# Editing a nanobody against the UPF0386 protein CC_0226

Our target is the UPF0386 protein CC_0226 from Caulobacter vibrioides.

Target sequence: MNISKPQQRTLHALAQGGRIELERDDNGRIISADCLTRDGWALTDCTVAVFQSLKRKRLIASQDGGPYRITRLGLANLRAQLDNRVGAKAW

Starting nanobody: QLQLVESGGGLVQAGGSMRLSCAASGTFTSNNMGWHRQAPGKQRELVAKIAGRRIGYDDSVKGRFTISRDNTKNTVYLQMNSLKVEDTAVYYCAAPDDYYLEPPYWGQGTQVTVSS

A model of the two together, with the target as the first chain:
Amino acid sequence: MNISKPQQRTLHALAQGGRIELERDDNGRIISADCLTRDGWALTDCTVAVFQSLKRKRLIASQDGGPYRITRLGLANLRAQLDNRVGAKAW
Amino acid sequence: QLQLVESGGGLVQAGGSMRLSCAASGTFTSNNMGWHRQAPGKQRELVAKIAGRRIGYDDSVKGRFTISRDNTKNTVYLQMNSLKVEDTAVYYCAAPDDYYLEPPYWGQGTQVTVSS
Repeated sequence: MNISKPQQRTLHALAQGGRIELERDDNGRIISADCLTRDGWALTDCTVAVFQSLKRKRLIASQDGGPYRITRLGLANLRAQLDNRVGAKAW
Repeated sequence: QLQLVESGGGLVQAGGSMRLSCAASGTFTSNNMGWHRQAPGKQRELVAKIAGRRIGYDDSVKGRFTISRDNTKNTVYLQMNSLKVEDTAVYYCAAPDDYYLEPPYWGQGTQVTVSS
């Protein structure tokens, strides 16, 4: 699966224990997608467009309306990006 | 190259107020800025942060300290009210790398001494 560099950096932050938290307006539209590291710092690469692409690809998911986190598919795609020519290596 | 310069520290009586400034030089593009402090014999601890659009405080300073940013001046402030002797420390500003691929940038520090 092809993922962009901003998508890969976002997945990497999520794999390190990060999360994506959404802010919505009164109509339910997403106005921000804040990618936070485990320590609570913001990753600038995670735009709403990056978030929506990762969600559409099922690389991230939310449980019970909570923060979005990396899925097993997301982890597999992150490892595959590290070595596109041969099998994935563990991080 | 990012350089951070803290100012505003000094001696203040307990119960007093003080405002620290952290001016960034060079190209400043970080969404993240934090104030840390290190008291003698203790580890450096995060006191207040701006993380993107979010603001956080250590429980020991909530309601007394306020972090703010002036993007037109590339400056972050720490307003410290109701100061206690326990707030005595060297205060550092830090700018974590937005990609978290490199260690954070640190300022030189400014001494705050609270006397009783």

All the structures and binding effects here are computed rather than measured, so they may be mistaken.

## Arg54 to Asn

We begin in the binder's CDR2 with Arg54 to Asn, numbering residues sequentially along each chain. The modelled interaction stays as poor as before. A long, positive side chain becomes a short, neutral amide, but neither version settles reliably on the target, so we have no contacts to compare. The starting design remains the parent sequence, our best so far and the base for the next edit.

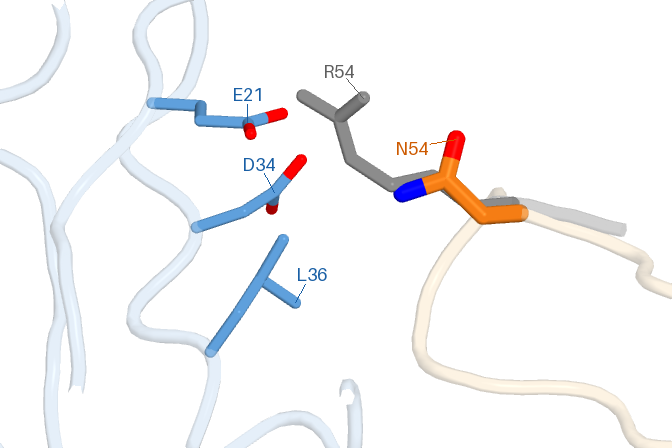
Arg54 to Asn, with the old side chain in gray, the new one in orange, and target residues Glu21, Asp34 and Leu36 in blue. These views use one predicted model apiece and draw its polar contacts as dashes; only those that persist from model to model count as bonds in the text.

## Arg53 to His

Next door in CDR2, Arg53 to His leaves predicted binding equally poor. Histidine offers a compact, mostly uncharged ring in place of arginine's long reach. The nanobody's placement is still uncertain, and the parent sequence stands.

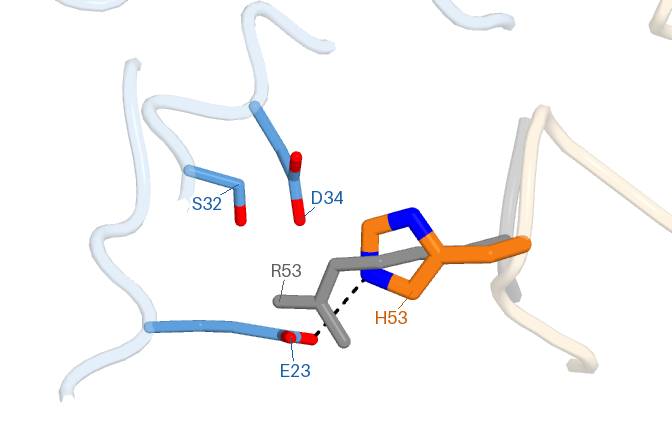
Arg53 to His, with target residues Glu23, Ser32 and Asp34.

## Ala51 to Val

Now take Ala51 to Val, also in CDR2. The calculation finds this mutant no more favorable than the parent sequence. A little extra hydrophobic bulk yields no dependable binding arrangement, so alanine stays.

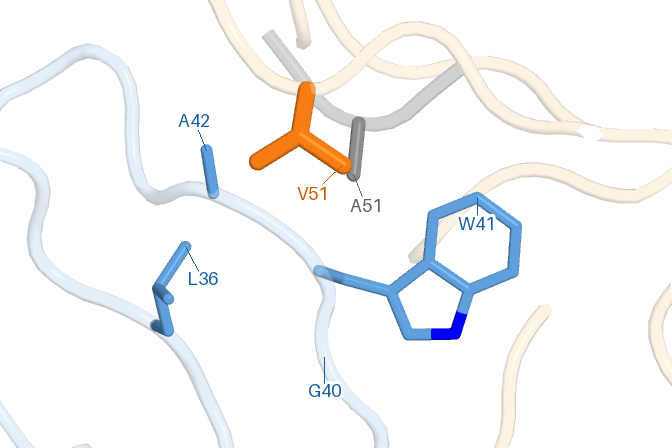
Ala51 to Val, beside target residues Leu36, Gly40, Trp41 and Ala42.

## Asn32 to Ser, Lys49 to Arg and Ala51 to Ile

This mutant combines Asn32 to Ser in CDR1 with Lys49 to Arg and Ala51 to Ile in CDR2. The modelled interaction is just as weak. Together the edits shorten a polar side chain, reshape a positive one and enlarge a hydrophobic one, without producing a complex we can trust. None is carried forward.

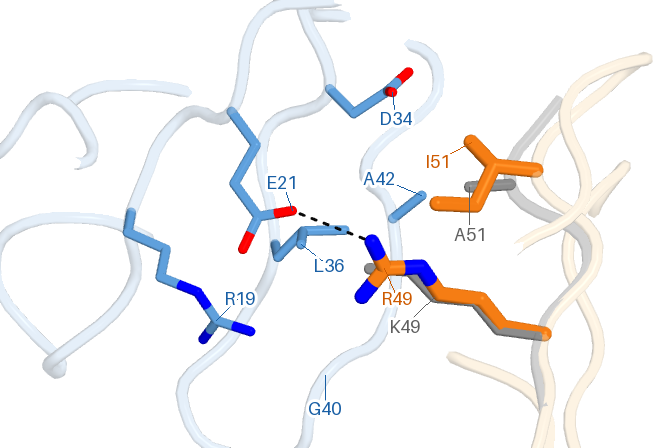
Lys49 to Arg and Ala51 to Ile, with the old binder laid onto the new pose near target residues Arg19, Glu21, Asp34, Leu36, Gly40 and Ala42.

## Arg53 to Lys

What about Arg53 to Lys? Predicted binding remains at the same low level. Lysine keeps the positive charge on CDR2 while offering fewer hydrogen-bond donors. With neither design convincingly placed, we cannot tell whether that difference matters, and arginine stays.

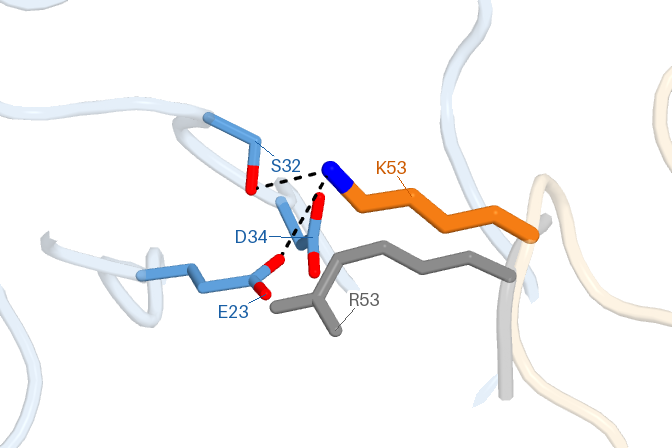
Arg53 to Lys, with the target's Glu23, Ser32 and Asp34.

## Ala51 to Ser

With Ala51 to Ser, the modelled interface neither improves nor deteriorates. A small hydroxyl group at this CDR2 position does no more to settle the nanobody than valine does. We are still working from the starting sequence.

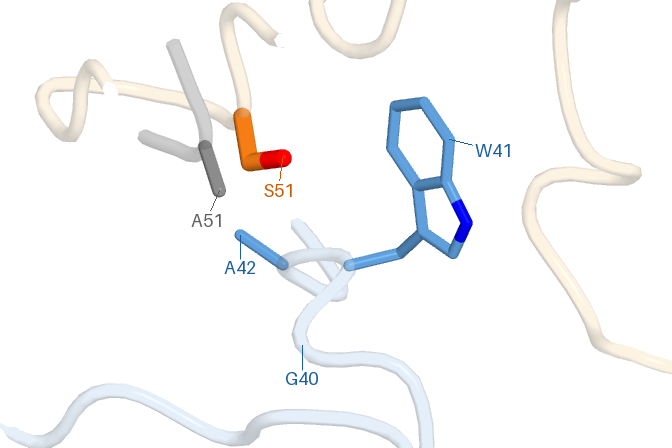
Ala51 to Ser, near target residues Gly40, Trp41 and Ala42.

## Asn31 to Tyr, Gly56 to Thr and Asp98 to Gly

Here each loop changes: Asn31 to Tyr in CDR1, Gly56 to Thr in CDR2 and Asp98 to Gly in CDR3. The combination is predicted to boost binding, and we now have a complex worth reading.

The new Tyr31 rests against the target's Ala42 and Thr44, whose methyl groups suit an aromatic ring. Thr56 and Gly98 make no consistent contact with the target, though they could act through loop shape or the loss of a negative charge. Because the edits arrive together, we cannot credit any one of them. All three enter the parent sequence.

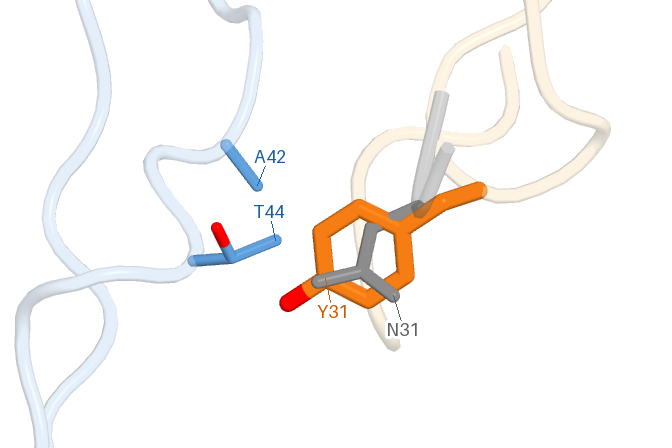
Asn31 to Tyr, with target residues Ala42 and Thr44.

## Pro96 to Trp

In CDR3, Pro96 to Trp leaves the modelled interaction about as strong as it was. Proline leans on the target's Trp41, while the much larger tryptophan also reaches Thr37, Ala42 and Leu43. The binder's Lys49 gains contact with target Gly40, and its Arg54 hydrogen-bonds to the target backbone at Glu21 and Leu22.

But binder Tyr31 lets go of target Ala42 and Thr44, and binder Arg53 loses its salt bridge to target Glu23. Gains and losses appear to cancel, and proline stays.

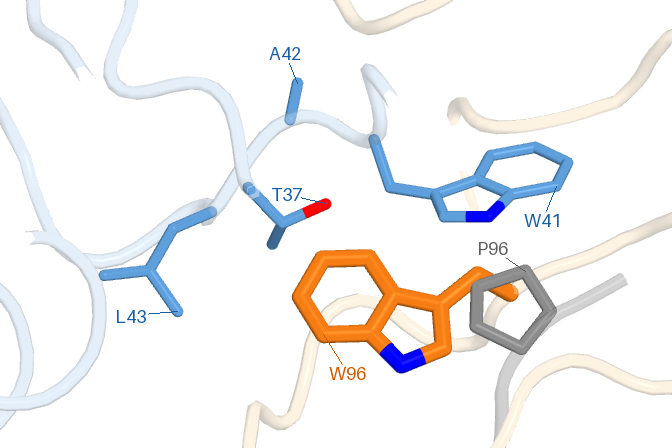
Pro96 to Trp, among target residues Thr37, Trp41, Ala42 and Leu43.

## Arg53 to Tyr

Back in CDR2, Arg53 to Tyr is predicted to diminish binding. In the parent sequence, this arginine forms a salt bridge with the target's Glu23, and both touches and hydrogen-bonds to the target's Ser32. With tyrosine, the nanobody no longer has a reliable placement.

Losing a positive charge beside an acidic residue is a plausible cause. The histidine and lysine mutants cannot test that idea, since their parent had no dependable interface to lose. We keep arginine.

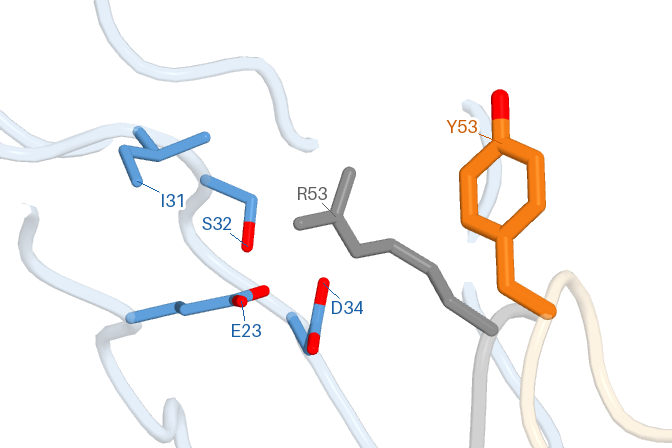
Arg53 to Tyr, with target residues Glu23, Ile31, Ser32 and Asp34.

## Asn32 to Phe

The edit Asn32 to Phe, in CDR1, makes the modelled interaction weaker. Asparagine lies against the target's Trp41 and hydrogen-bonds to the backbone of the target's Ala42. A phenylalanine side chain cannot make that bond and needs more room, and either problem could explain why the complex becomes uncertain. The edit is dropped.

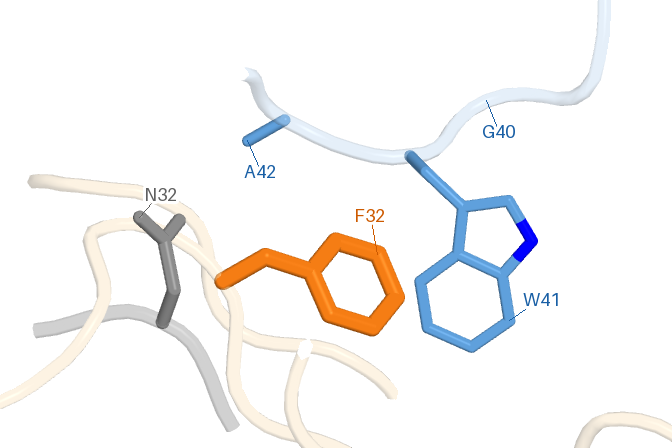
Asn32 to Phe, with the old binder laid onto the new pose beside target residues Gly40, Trp41 and Ala42.

## Pro104 to Glu

Toward the end of CDR3 we have Pro104 to Glu, and the modelled interface improves. Proline only grazes the target's Trp41. Glutamate lies against it and forms a hydrogen bond, a natural pairing for a carboxylate and the indole NH.

The loop's other contacts shift too. Binder Leu101 now meets target Thr37 and Leu43, while binder Tyr100 gives up target Thr37, Trp41 and a hydrogen bond to the Ala42 backbone. The benefit may come from the new bond, the rearrangement or both. Glu104 joins the parent sequence.

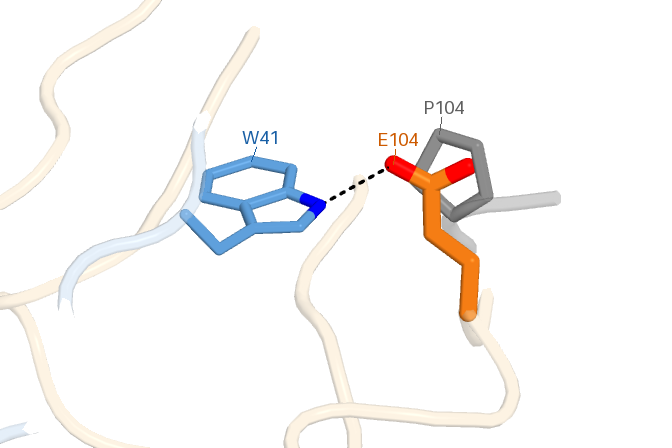
Pro104 to Glu, next to the target's Trp41.

## Ile50 to Val

Ile50 to Val trims a CDR2 side chain, and predicted binding hardly changes. Both residues merely brush the target's Trp41, so the missing carbon probably matters little. Elsewhere, binder Arg53 sits more closely against target Ser32 but loses its salt bridge to target Glu23. Isoleucine stays.

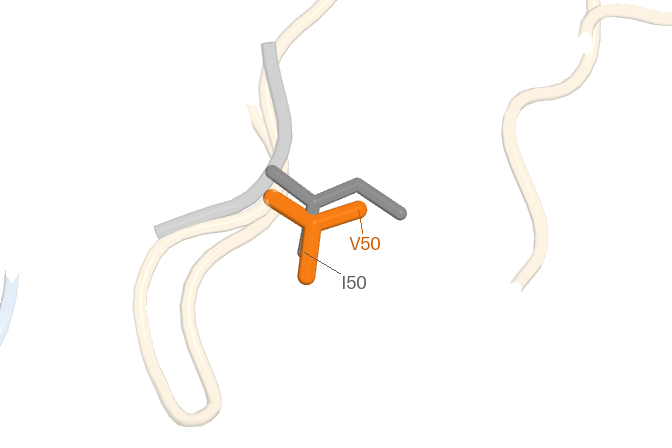
Ile50 to Val, with no target residue close enough to be drawn.

## Gly34 to Asn, Ile50 to Met and Gly52 to Tyr

Now consider Gly34 to Asn in CDR1, together with Ile50 to Met and Gly52 to Tyr in CDR2. This mutant is disfavored by the calculation. Binder positions 34 and 50 only skim the target's Trp41, before and after. Gly52 grazes target Ala42, and tyrosine adds just glancing contact with target Asp34 and Thr44.

Binder Arg53 and Arg54 gain contact with target Ser32 and Glu21 respectively, and binder Tyr99 hydrogen-bonds to the backbone of target Trp91. However, Arg53 loses a salt bridge to target Asp34, and binder Leu101 leaves target Thr37 and Leu43. Those losses may outweigh the gains, though we cannot assign them to one edit. The parent sequence is unchanged.

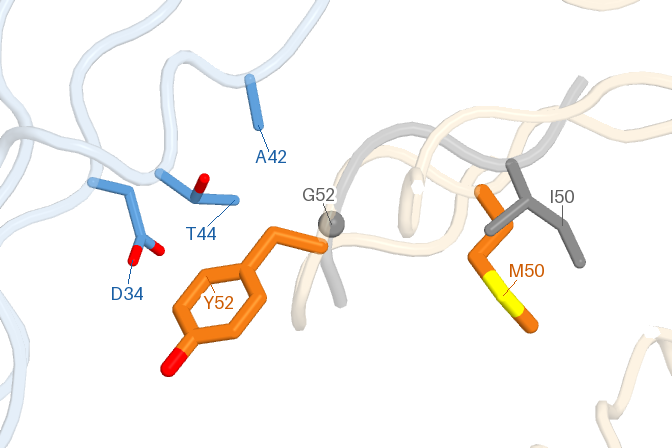
Gly52 to Tyr and Ile50 to Met, with target residues Asp34, Ala42 and Thr44.

## Asn32 to Trp

With Asn32 to Trp in CDR1, the modelled interface deteriorates sharply. The parent's asparagine still touches target Trp41 and bonds to the backbone of target Ala42, whereas the mutant finds no trustworthy position. Taken with phenylalanine, this suggests a snug site that suits a small polar side chain and has little room for a ring. Asparagine stays.

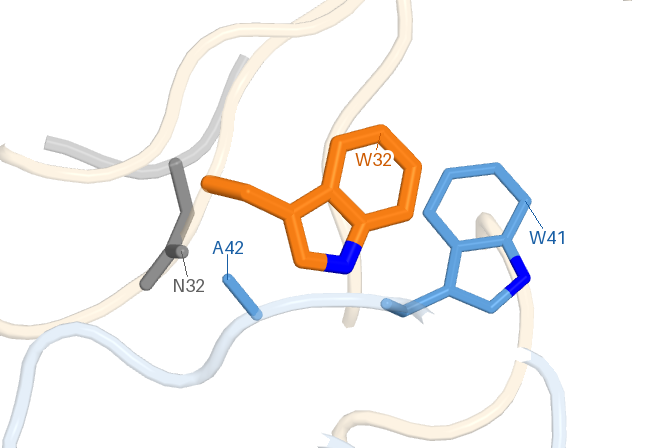
Asn32 to Trp, with the old binder laid onto the new pose near target residues Trp41 and Ala42.

## Ser30 to Gly

Nearby in CDR1, Ser30 to Gly is favored by the calculation. Neither residue touches the target consistently, so the contacts do not explain the result. Glycine permits backbone angles that serine resists and might ease the loop into place, but that is conjecture. We carry Gly30 forward.

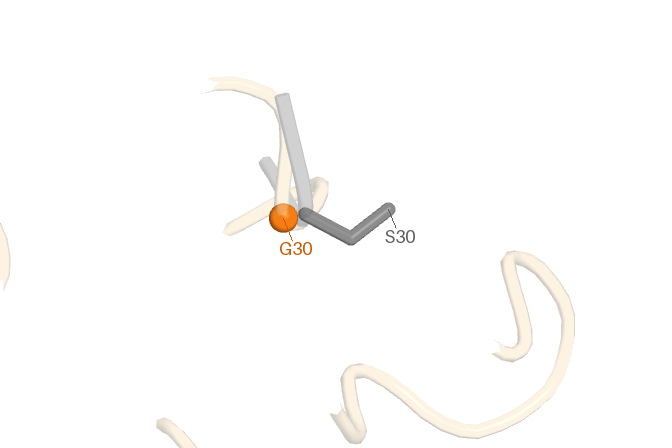
Ser30 to Gly, with no target residue near enough to appear.

## Tyr100 to Asn

In CDR3, Tyr100 to Asn is predicted to diminish binding greatly. Tyrosine lies against Arg9 and His12 on a target helix, and the asparagine mutant has no credible placement. A broad aromatic ring suits the flat groups of arginine and histidine, and a short amide probably cannot cover that surface. The parent sequence keeps tyrosine.

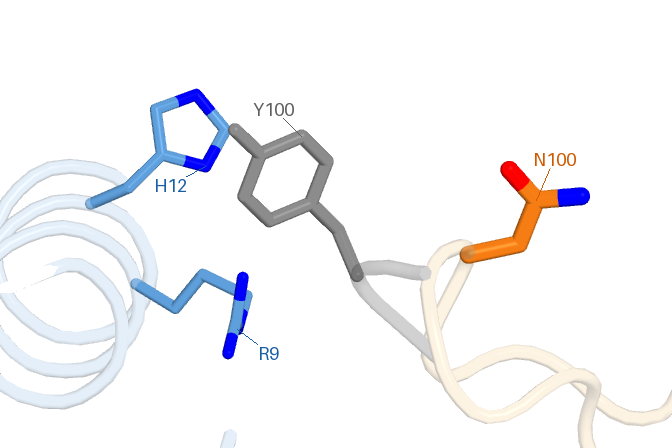
Tyr100 to Asn, with the target's Arg9 and His12.

## Pro103 to Leu

Further along CDR3 comes Pro103 to Leu, and the modelled interaction gets stronger. Neither side chain holds a lasting contact with the target. Elsewhere, binder Arg53 gains close contact with target Asp34, while binder Glu104 stops resting on target Trp41. The effect seems indirect, perhaps because removing proline frees the backbone, and the contacts alone do not settle it. Leu103 is kept.

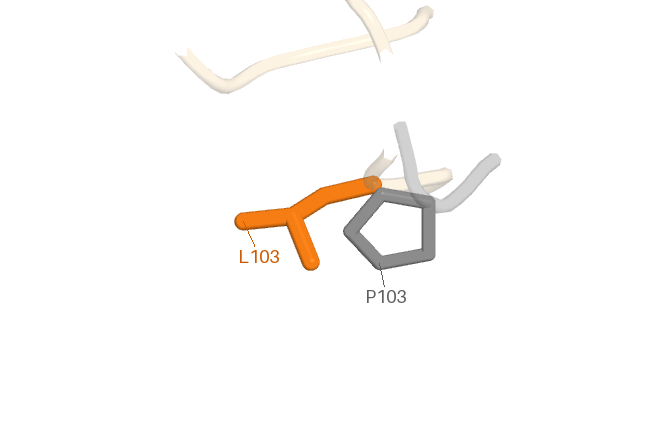
Pro103 to Leu, with no target residue within drawing range.

## The resulting design

That mutant is the best design overall. It carries Ser30 to Gly, Asn31 to Tyr, Gly56 to Thr, Asp98 to Gly, Pro103 to Leu and Pro104 to Glu. Its predicted binding is far better than the starting nanobody's, although confidence in the modelled interface is only moderate.

Final sequence: QLQLVESGGGLVQAGGSMRLSCAASGTFTGYNMGWHRQAPGKQRELVAKIAGRRITYDDSVKGRFTISRDNTKNTVYLQMNSLKVEDTAVYYCAAPDGYYLELEYWGQGTQVTVSS

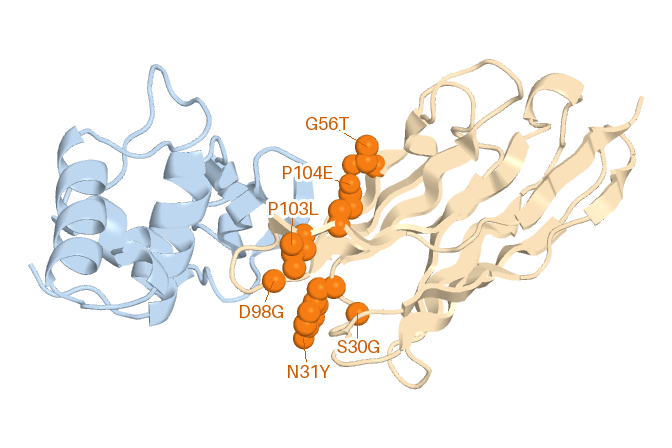
The whole final complex, with the target in pale blue, the binder in pale orange and the side chains that differ from the start as orange spheres.

## What this target wants from a binder

The predictions favor a binder that surrounds the target's Trp41, here with Asn32, Lys49, Ala51, Pro96 and Leu101. Polar groups secure that patch: binder Asn32 bonds to the target backbone at Ala42, and binder Lys49 at Asp39. Hydrophobic surface extends it, with binder Leu101 on target Thr37 and Leu43, and binder Tyr31 on target Thr44.

Beside the target's acidic strands, the models favor long, positive side chains. Binder Arg53 pairs with target Glu23, and binder Arg54 with target Glu21 and Asp34. At the target helix they favor an aromatic ring: binder Tyr100 covers Arg9 and His12 and hydrogen-bonds to Gln8, while binder Tyr99 also holds Arg9.

The calculations argue against bulky rings at binder position 32, tyrosine in place of Arg53, and shortening Tyr100 to asparagine. Extra bulk may also bring nothing when existing contacts are lost in exchange. What they favor is preserving those contacts while adjusting the loops around them, as with Gly30 and Leu103, which each boost predicted binding without a consistent hold on the target.